Changing a nanobody against UBC9

The target is UBC9, the enzyme that conjugates SUMO to other proteins. The site spans the end of a helix, the loop after it and a neighbouring sheet, mixing charged side chains with nonpolar patches.

Target sequence: MSGIALSRLAQERKAWRKDHPFGFVAVPTKNPDGTMNLMNWECAIPGKKGTPWEGGLFKLRMLFKDDYPSSPPKCKFEPPLFHPNVYPSGTVCLSILEEDKDWRPAITIKQILLGIQELLNEPNIQDPAQAEAYTIYCQNRVEYEKRVRAQAKKFAPS

Starting nanobody: QVQLQESGGGLVQPGGSLRLSCAASGFTSNYLMMSWVRQAPGEGREWVSYIFFDDGSTYYADSVKGRFTIARDNVKNTLYLLMDSLKSDDTAVYYCARWVSSDDTGSLLASETVWGQGTQVTVSS

A model of the two together, with the target as the first chain:
Amino acid sequence: MSGIALSRLAQERKAWRKDHPFGFVAVPTKNPDGTMNLMNWECAIPGKKGTPWEGGLFKLRMLFKDDYPSSPPKCKFEPPLFHPNVYPSGTVCLSILEEDKDWRPAITIKQILLGIQELLNEPNIQDPAQAEAYTIYCQNRVEYEKRVRAQAKKFAPS
Amino acid sequence: QVQLQESGGGLVQPGGSLRLSCAASGFTSNYLMMSWVRQAPGEGREWVSYIFFDDGSTYYADSVKGRFTIARDNVKNTLYLLMDSLKSDDTAVYYCARWVSSDDTGSLLASETVWGQGTQVTVSS
């Protein structure tokens, strides 16, 4: 377990608890012995106001490797979402989460979560990750937005 | 089972103040955070403020920052929202909500939201 990864993640937690975008949640999980597991965070991303995603609260997990921040975390919606850039597994397809693309060690957890929120309403058709949502997005935007609104209602806090 | 009951709402003039209370009954130890959410007529639910159970950290929507204060009383198991400098835009039903984990780990992903019945706040001259 890298001391660099743990030190950076402790700094990220401290910064997050001091100030973060309102309505976002990011908390480390607990190990079986009750201690904090900084390598596994449970997060929640609100749907952006004024979009079909509004009202939903979308839960995801961030998994960090020992070489963080050299490598990005894996970000996985649990449960998986209907979205063109989310794999059927729930894994988010986004260039800032790819080591060989736009990932940089300076990118913070806050920036990742804001970037994923932006992705929700601005799908990248160049990088489809699931056939169902991609196909509907490309063929029938009215049906796509209907599906998104139904999903946001399903994932509203209740 | 946790049950939540809000009180303290009412009719108030612009610039006035109110204190909302949320009393909880049942068990109380398995939740991640407590929050106030409001719903104005014809609008969706809007998070107003939340407080984390573990360290007491507080957070506010920009629309209420500096005017509202969230507080808790762990002895009475009660959550408060102190509302100052009230505006007509603050008119809404205010709900208390708690995220309660369904397991011993306090997992966000395994948590459920428990809601109160709401209390009406009306700001009108």

Numbering runs sequentially along each chain, without an antibody scheme. Every change is in the nanobody, and each trial is built on and compared with the best design so far. However believable, the structures and outcomes here are computed, not measured.

What does D54S+L108Q do? D54 in CDR2 forms salt bridges with target R13 and R17, while L108 in CDR3 rests on target V25, E42 and C43.

Prediction: The variant comes out far behind, with no dependable placement on the target. Removing a charge partner and making a nonpolar contact polar could both contribute.

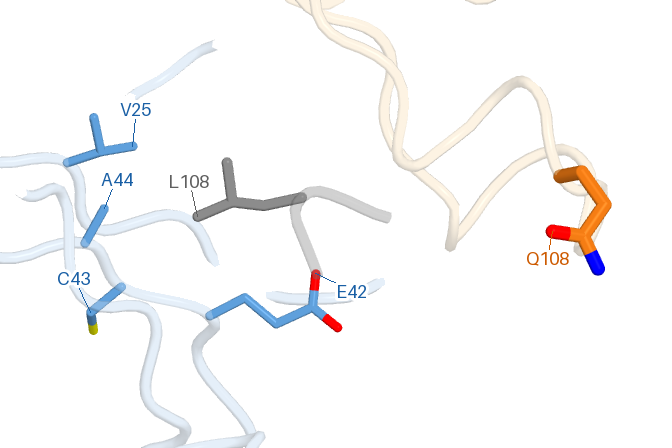
L108Q overlaid on the earlier pose, with the old side chain gray, the new one orange and target V25, E42, C43 and A44 blue. Throughout, dashed lines are the polar contacts of just the one model drawn; the text goes by what most predictions agree on, which may be fewer bonds.

How does F52Y+D55E fare? Both CDR2 residues meet target R17, F52 by packing and D55 through a salt bridge.

Prediction: Modelled binding is much weaker, and the pose is uncertain. An added hydroxyl or a longer acid may disturb the fit around the arginine, but this trial cannot separate them.

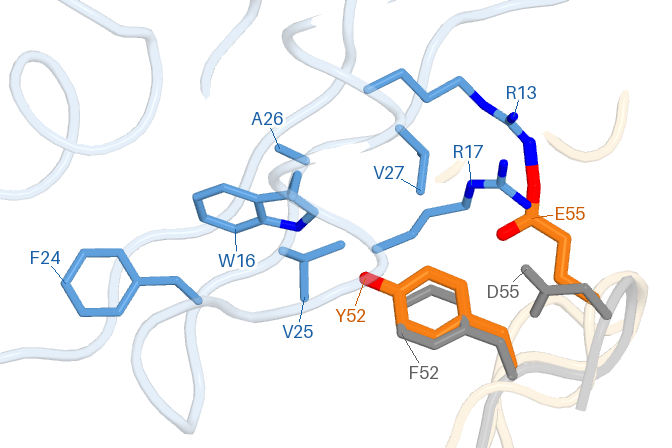
F52Y+D55E near target R13, W16, R17 and V27.

What about D55E+S107N+L109P? D55 pairs with target R17. In CDR3, S107 hydrogen bonds to target E42, and L109 lies against target E42, K59, R61 and E78.

Prediction: The modelled interface deteriorates sharply, leaving no reliable pose. Proline may distort CDR3, though either accompanying change could also be responsible.

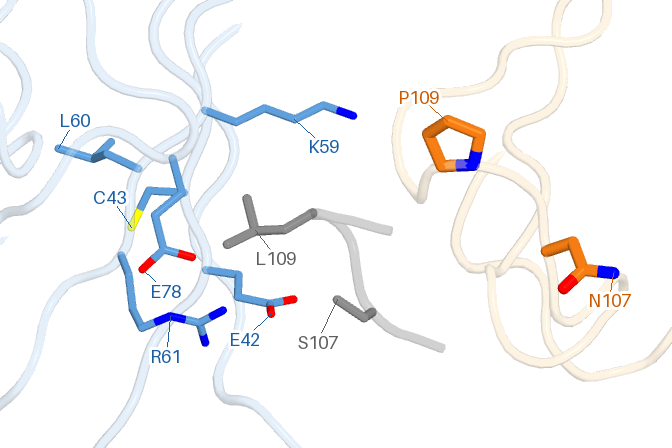
S107N+L109P overlaid on the earlier pose, near target E42, K59, R61 and E78.

What follows from L108F+L109F? These leucines cover the target's sheet, L108 at V25, E42 and C43, and L109 around K59 and R61.

Prediction: The pair comes out ahead and is carried forward. F108 touches target V25, E42 and A44. F109 keeps the leucine's contacts, adding target L60 and a backbone hydrogen bond to target E42. The rings probably cover the sheet more fully, outweighing the loss of backbone hydrogen bonds from binder positions 108 and 111 to target K59.

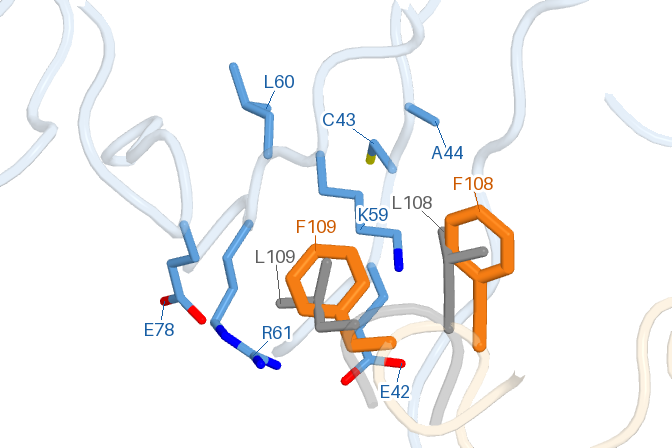
L108F+L109F beside target E42, A44, K59, L60 and R61.

What happens with Y50E+F109K? Y50 in CDR2 hydrogen bonds to target H20 and the G23 backbone and touches F22; F109 lies against target K59 and R61.

Prediction: Computed binding is far weaker, and no clear pose emerges. Both rings are lost, and the lysine may be repelled by its basic neighbours despite the acids nearby.

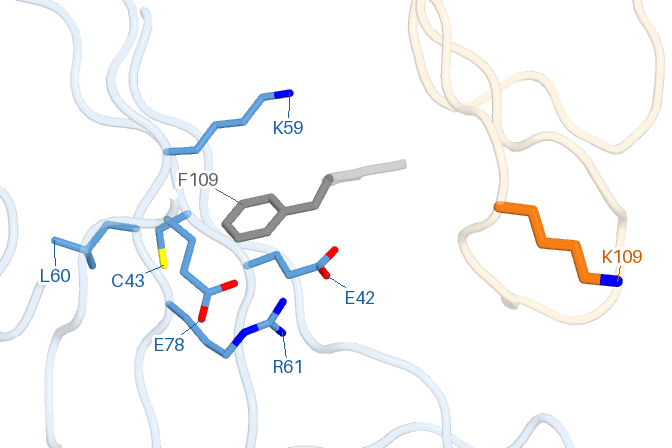
F109K overlaid on the earlier pose, among target E42, K59, R61 and E78.

Where does F52I+F108I+T113D lead? F52 touches target R17, F108 covers target V25, E42 and A44, and T113 in CDR3 has no lasting contact.

Prediction: The design falls far behind and cannot be placed with confidence. Isoleucine may be a poor substitute for flat rings, although the added acid could matter too.

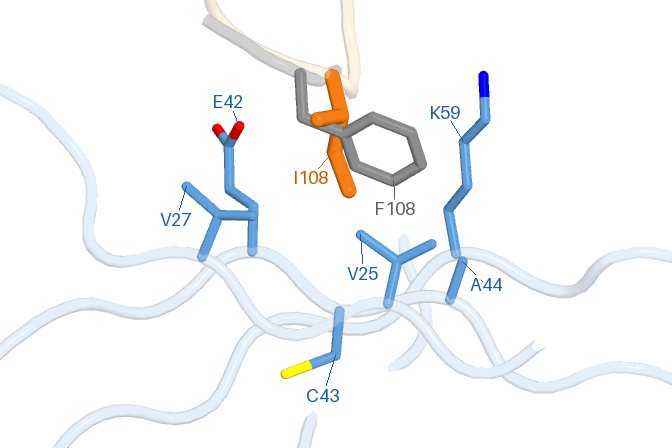
F108I beside target V25, V27, E42 and A44.

How does F108M+F109H compare? The two phenylalanines span the target's sheet from V25 and A44 to K59, L60 and R61.

Prediction: The modelled interface deteriorates. M108 meets target E42, K59 and R61, while H109 moves to target E78 and P79. Binder S107 loses its hydrogen bond, and binder W99 trades target L57 for V25 and A44. CDR3 appears to slide across the sheet without these two hydrophobic rings.

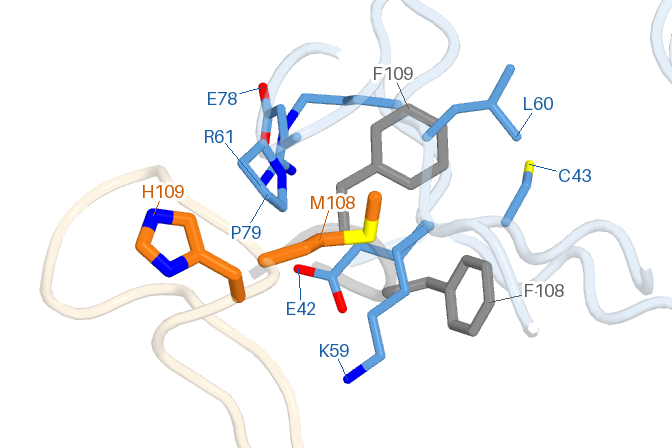
F108M+F109H near target E42, R61, E78 and P79, with the old binder overlaid on the new pose.

What is the effect of S107N+F108L? S107 hydrogen bonds to target E42, and F108 sits on target V25, E42 and A44.

Prediction: Expected binding is much weaker, with no trustworthy pose. Since the starting design accommodates L108, suspicion falls more on asparagine, which may not fit where the smaller serine does.

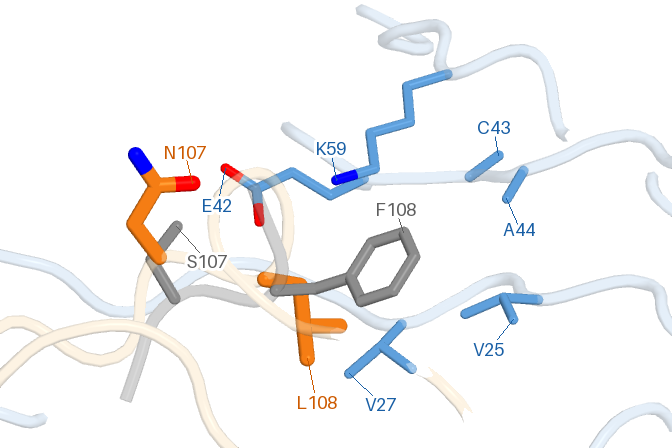
S107N+F108L near target V25, E42, A44 and K59.

And Y59Q+F109M? Y59 in CDR2 leans on target H20 and F22 and hydrogen bonds to the target's R17 backbone; F109 covers the patch around target K59 and R61.

Prediction: This variant comes out far behind, its placement unresolved. Flexible side chains may fail to replace the broad surface of one ring or both.

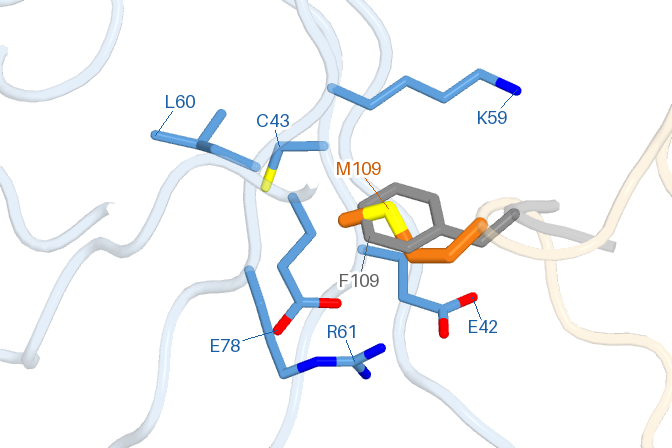
F109M among target E42, K59, R61 and E78.

What does F108Y+F109V bring? Both original rings touch target E42, with F108 also on target V25 and A44, and F109 reaching target E78.

Prediction: The modelled interface deteriorates greatly, and its geometry is uncertain. Valine may be too short for its patch, or the tyrosine hydroxyl may be hard to accommodate.

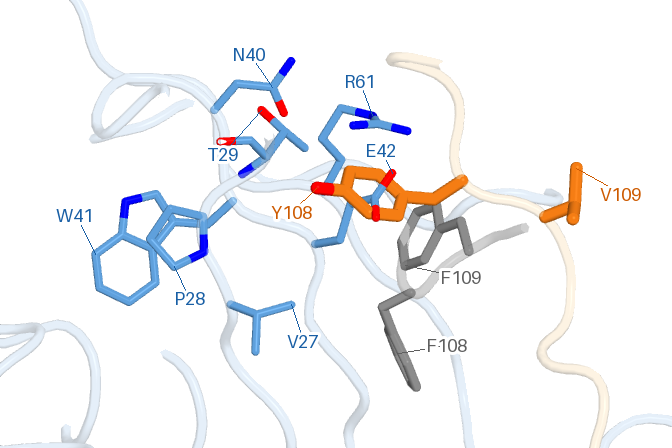
F108Y+F109V overlaid on the earlier pose, near target V27, N40, E42 and R61.

How does F52Y+D104P+T113I turn out? F52 rests against target R17, while D104 and T113 in CDR3 make no persistent contact.

Prediction: Modelled binding is much stronger, making this the best design so far. Y52 still touches target R17, I113 reaches target P157, and P104 has no steady contact; binder W47 loses target G23. The new nonpolar contact or a stiffer CDR3 might help, but the contacts hardly explain so large a gain. F52Y is evidently tolerable here, which casts more suspicion on D55E in their earlier pairing.

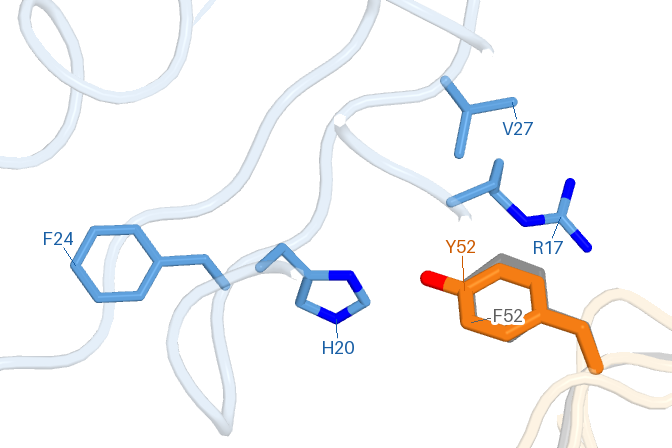
F52Y beside target R17, H20, F24 and V27.

What comes of F53Y+S102E+F108L? F53 in CDR2 and S102 in CDR3 have no regular target partner, whereas F108 touches target V25, E42 and A44.

Prediction: Computed binding is about the same, and the changes are not kept. L108 contacts target V25, E42 and C43. The pose shifts, bringing binder M33 to target H20 and binder V37 and R45 to target F22, while binder Y50 and Y59 lose hydrogen bonds to the target's backbone. Gains and losses may cancel.

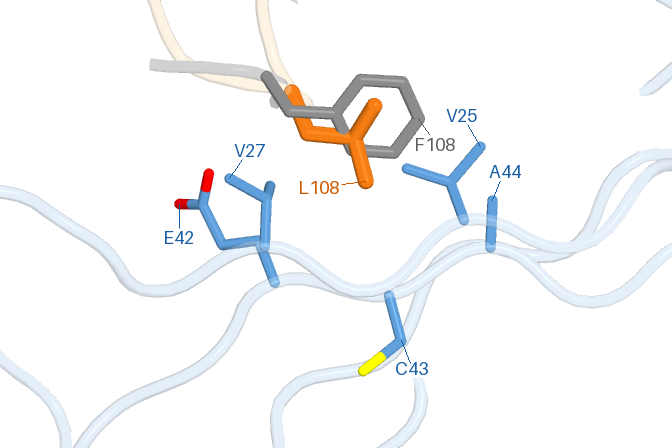
F108L near target V25, E42, C43 and A44.

What does S57N+Y59R do? In CDR2, S57 only grazes target R17, while Y59 bonds to that residue's backbone and lies on target H20 and F22.

Prediction: The design comes out ahead, and both changes are kept. N57 packs against target R17 and K18. R59 retains the tyrosine's packing, forms a salt bridge with target D19 and bonds to the target's H20 backbone. Binder Y50 switches its hydrogen bonds to the backbone of target R17 and H20, and binder D54 loses target R13. Arginine plausibly suits this loop because its stem can pack while its tip reaches an acid, though N57 may share the credit.

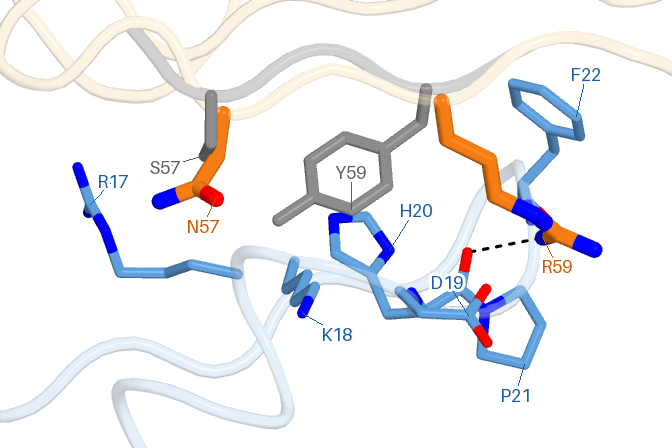
S57N+Y59R near target R17, K18, D19, H20 and F22, with the old binder overlaid on the new pose.

How about D55I+F109M? D55 pairs with target R17, and F109 adds backbone hydrogen bonds with target E42 and K59 to its packing on the sheet.

Prediction: Expected binding is far weaker, without a settled pose. The lost charge, the lost ring or both could account for it.

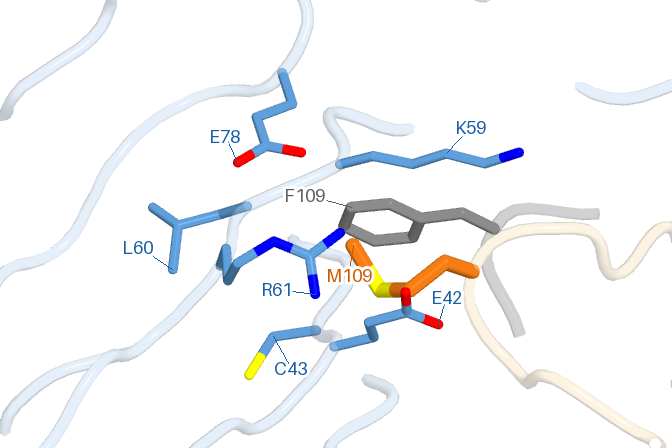
F109M overlaid on the earlier pose, beside target E42, K59, R61 and E78.

What results from Y52I+R59Y? Y52 now touches target R17 and hydrogen bonds to target H20, while R59 engages target D19, H20 and F22.

Prediction: The modelled interface deteriorates and the pose shifts. I52 makes no lasting contact, and Y59 resumes its earlier contacts, with no salt bridge. Losses at both positions probably loosen the hold on the target's helix and loop.

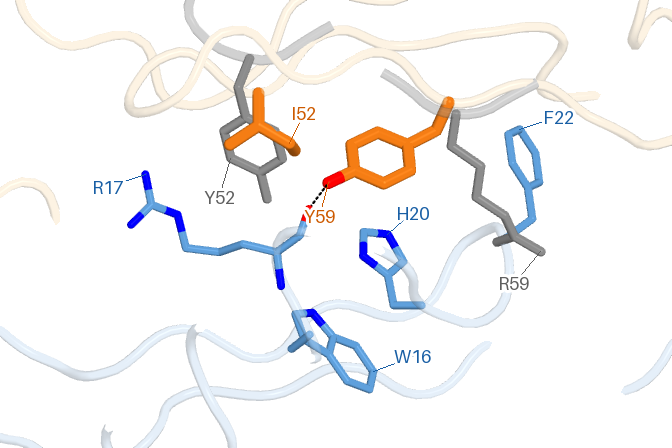
Y52I+R59Y near target W16, R17, H20 and F22, with the old binder overlaid on the new pose.

The best design overall carries F52Y+S57N+Y59R+D104P+L108F+L109F+T113I. It comes out far ahead of the start in the prediction, with a confidently modelled interface.

Final nanobody: QVQLQESGGGLVQPGGSLRLSCAASGFTSNYLMMSWVRQAPGEGREWVSYIYFDDGNTRYADSVKGRFTIARDNVKNTLYLLMDSLKSDDTAVYYCARWVSSDPTGSFFASEIVWGQGTQVTVSS

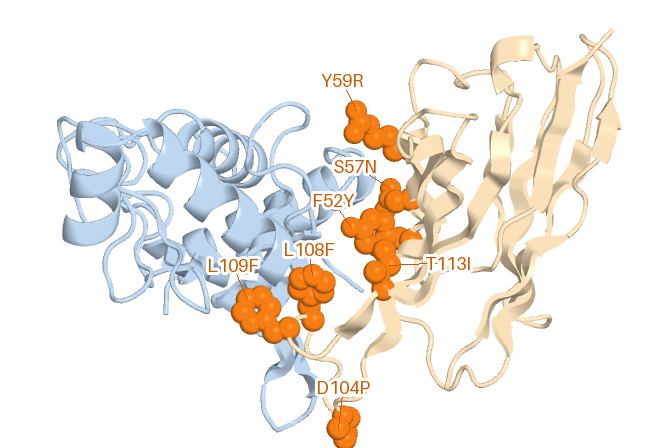
The final complex, with the target pale blue, the binder pale orange and side chains that differ from the start as orange spheres.

On the target's sheet, the predictions favor hydrophobic side chains from CDR3: phenylalanine at 109, phenylalanine or possibly leucine at 108, and W99, with the small S107 bonding to target E42. At the helix and loop, they favor aromatic binder residues at 47, 50 and 52, aspartates at 54 and 55 facing target R17, and N57 with R59 near target K18 and D19. P104 and I113 arrive with Y52 in a large gain, but neither holds a steady contact in the final model, so their roles remain unclear.

The predictions argue against replacing F109, putting isoleucine at 52 or asparagine at 107, and disturbing Y50 or the two aspartates. Because all these changes come in combinations, each warning is an inference about a pattern across the variants.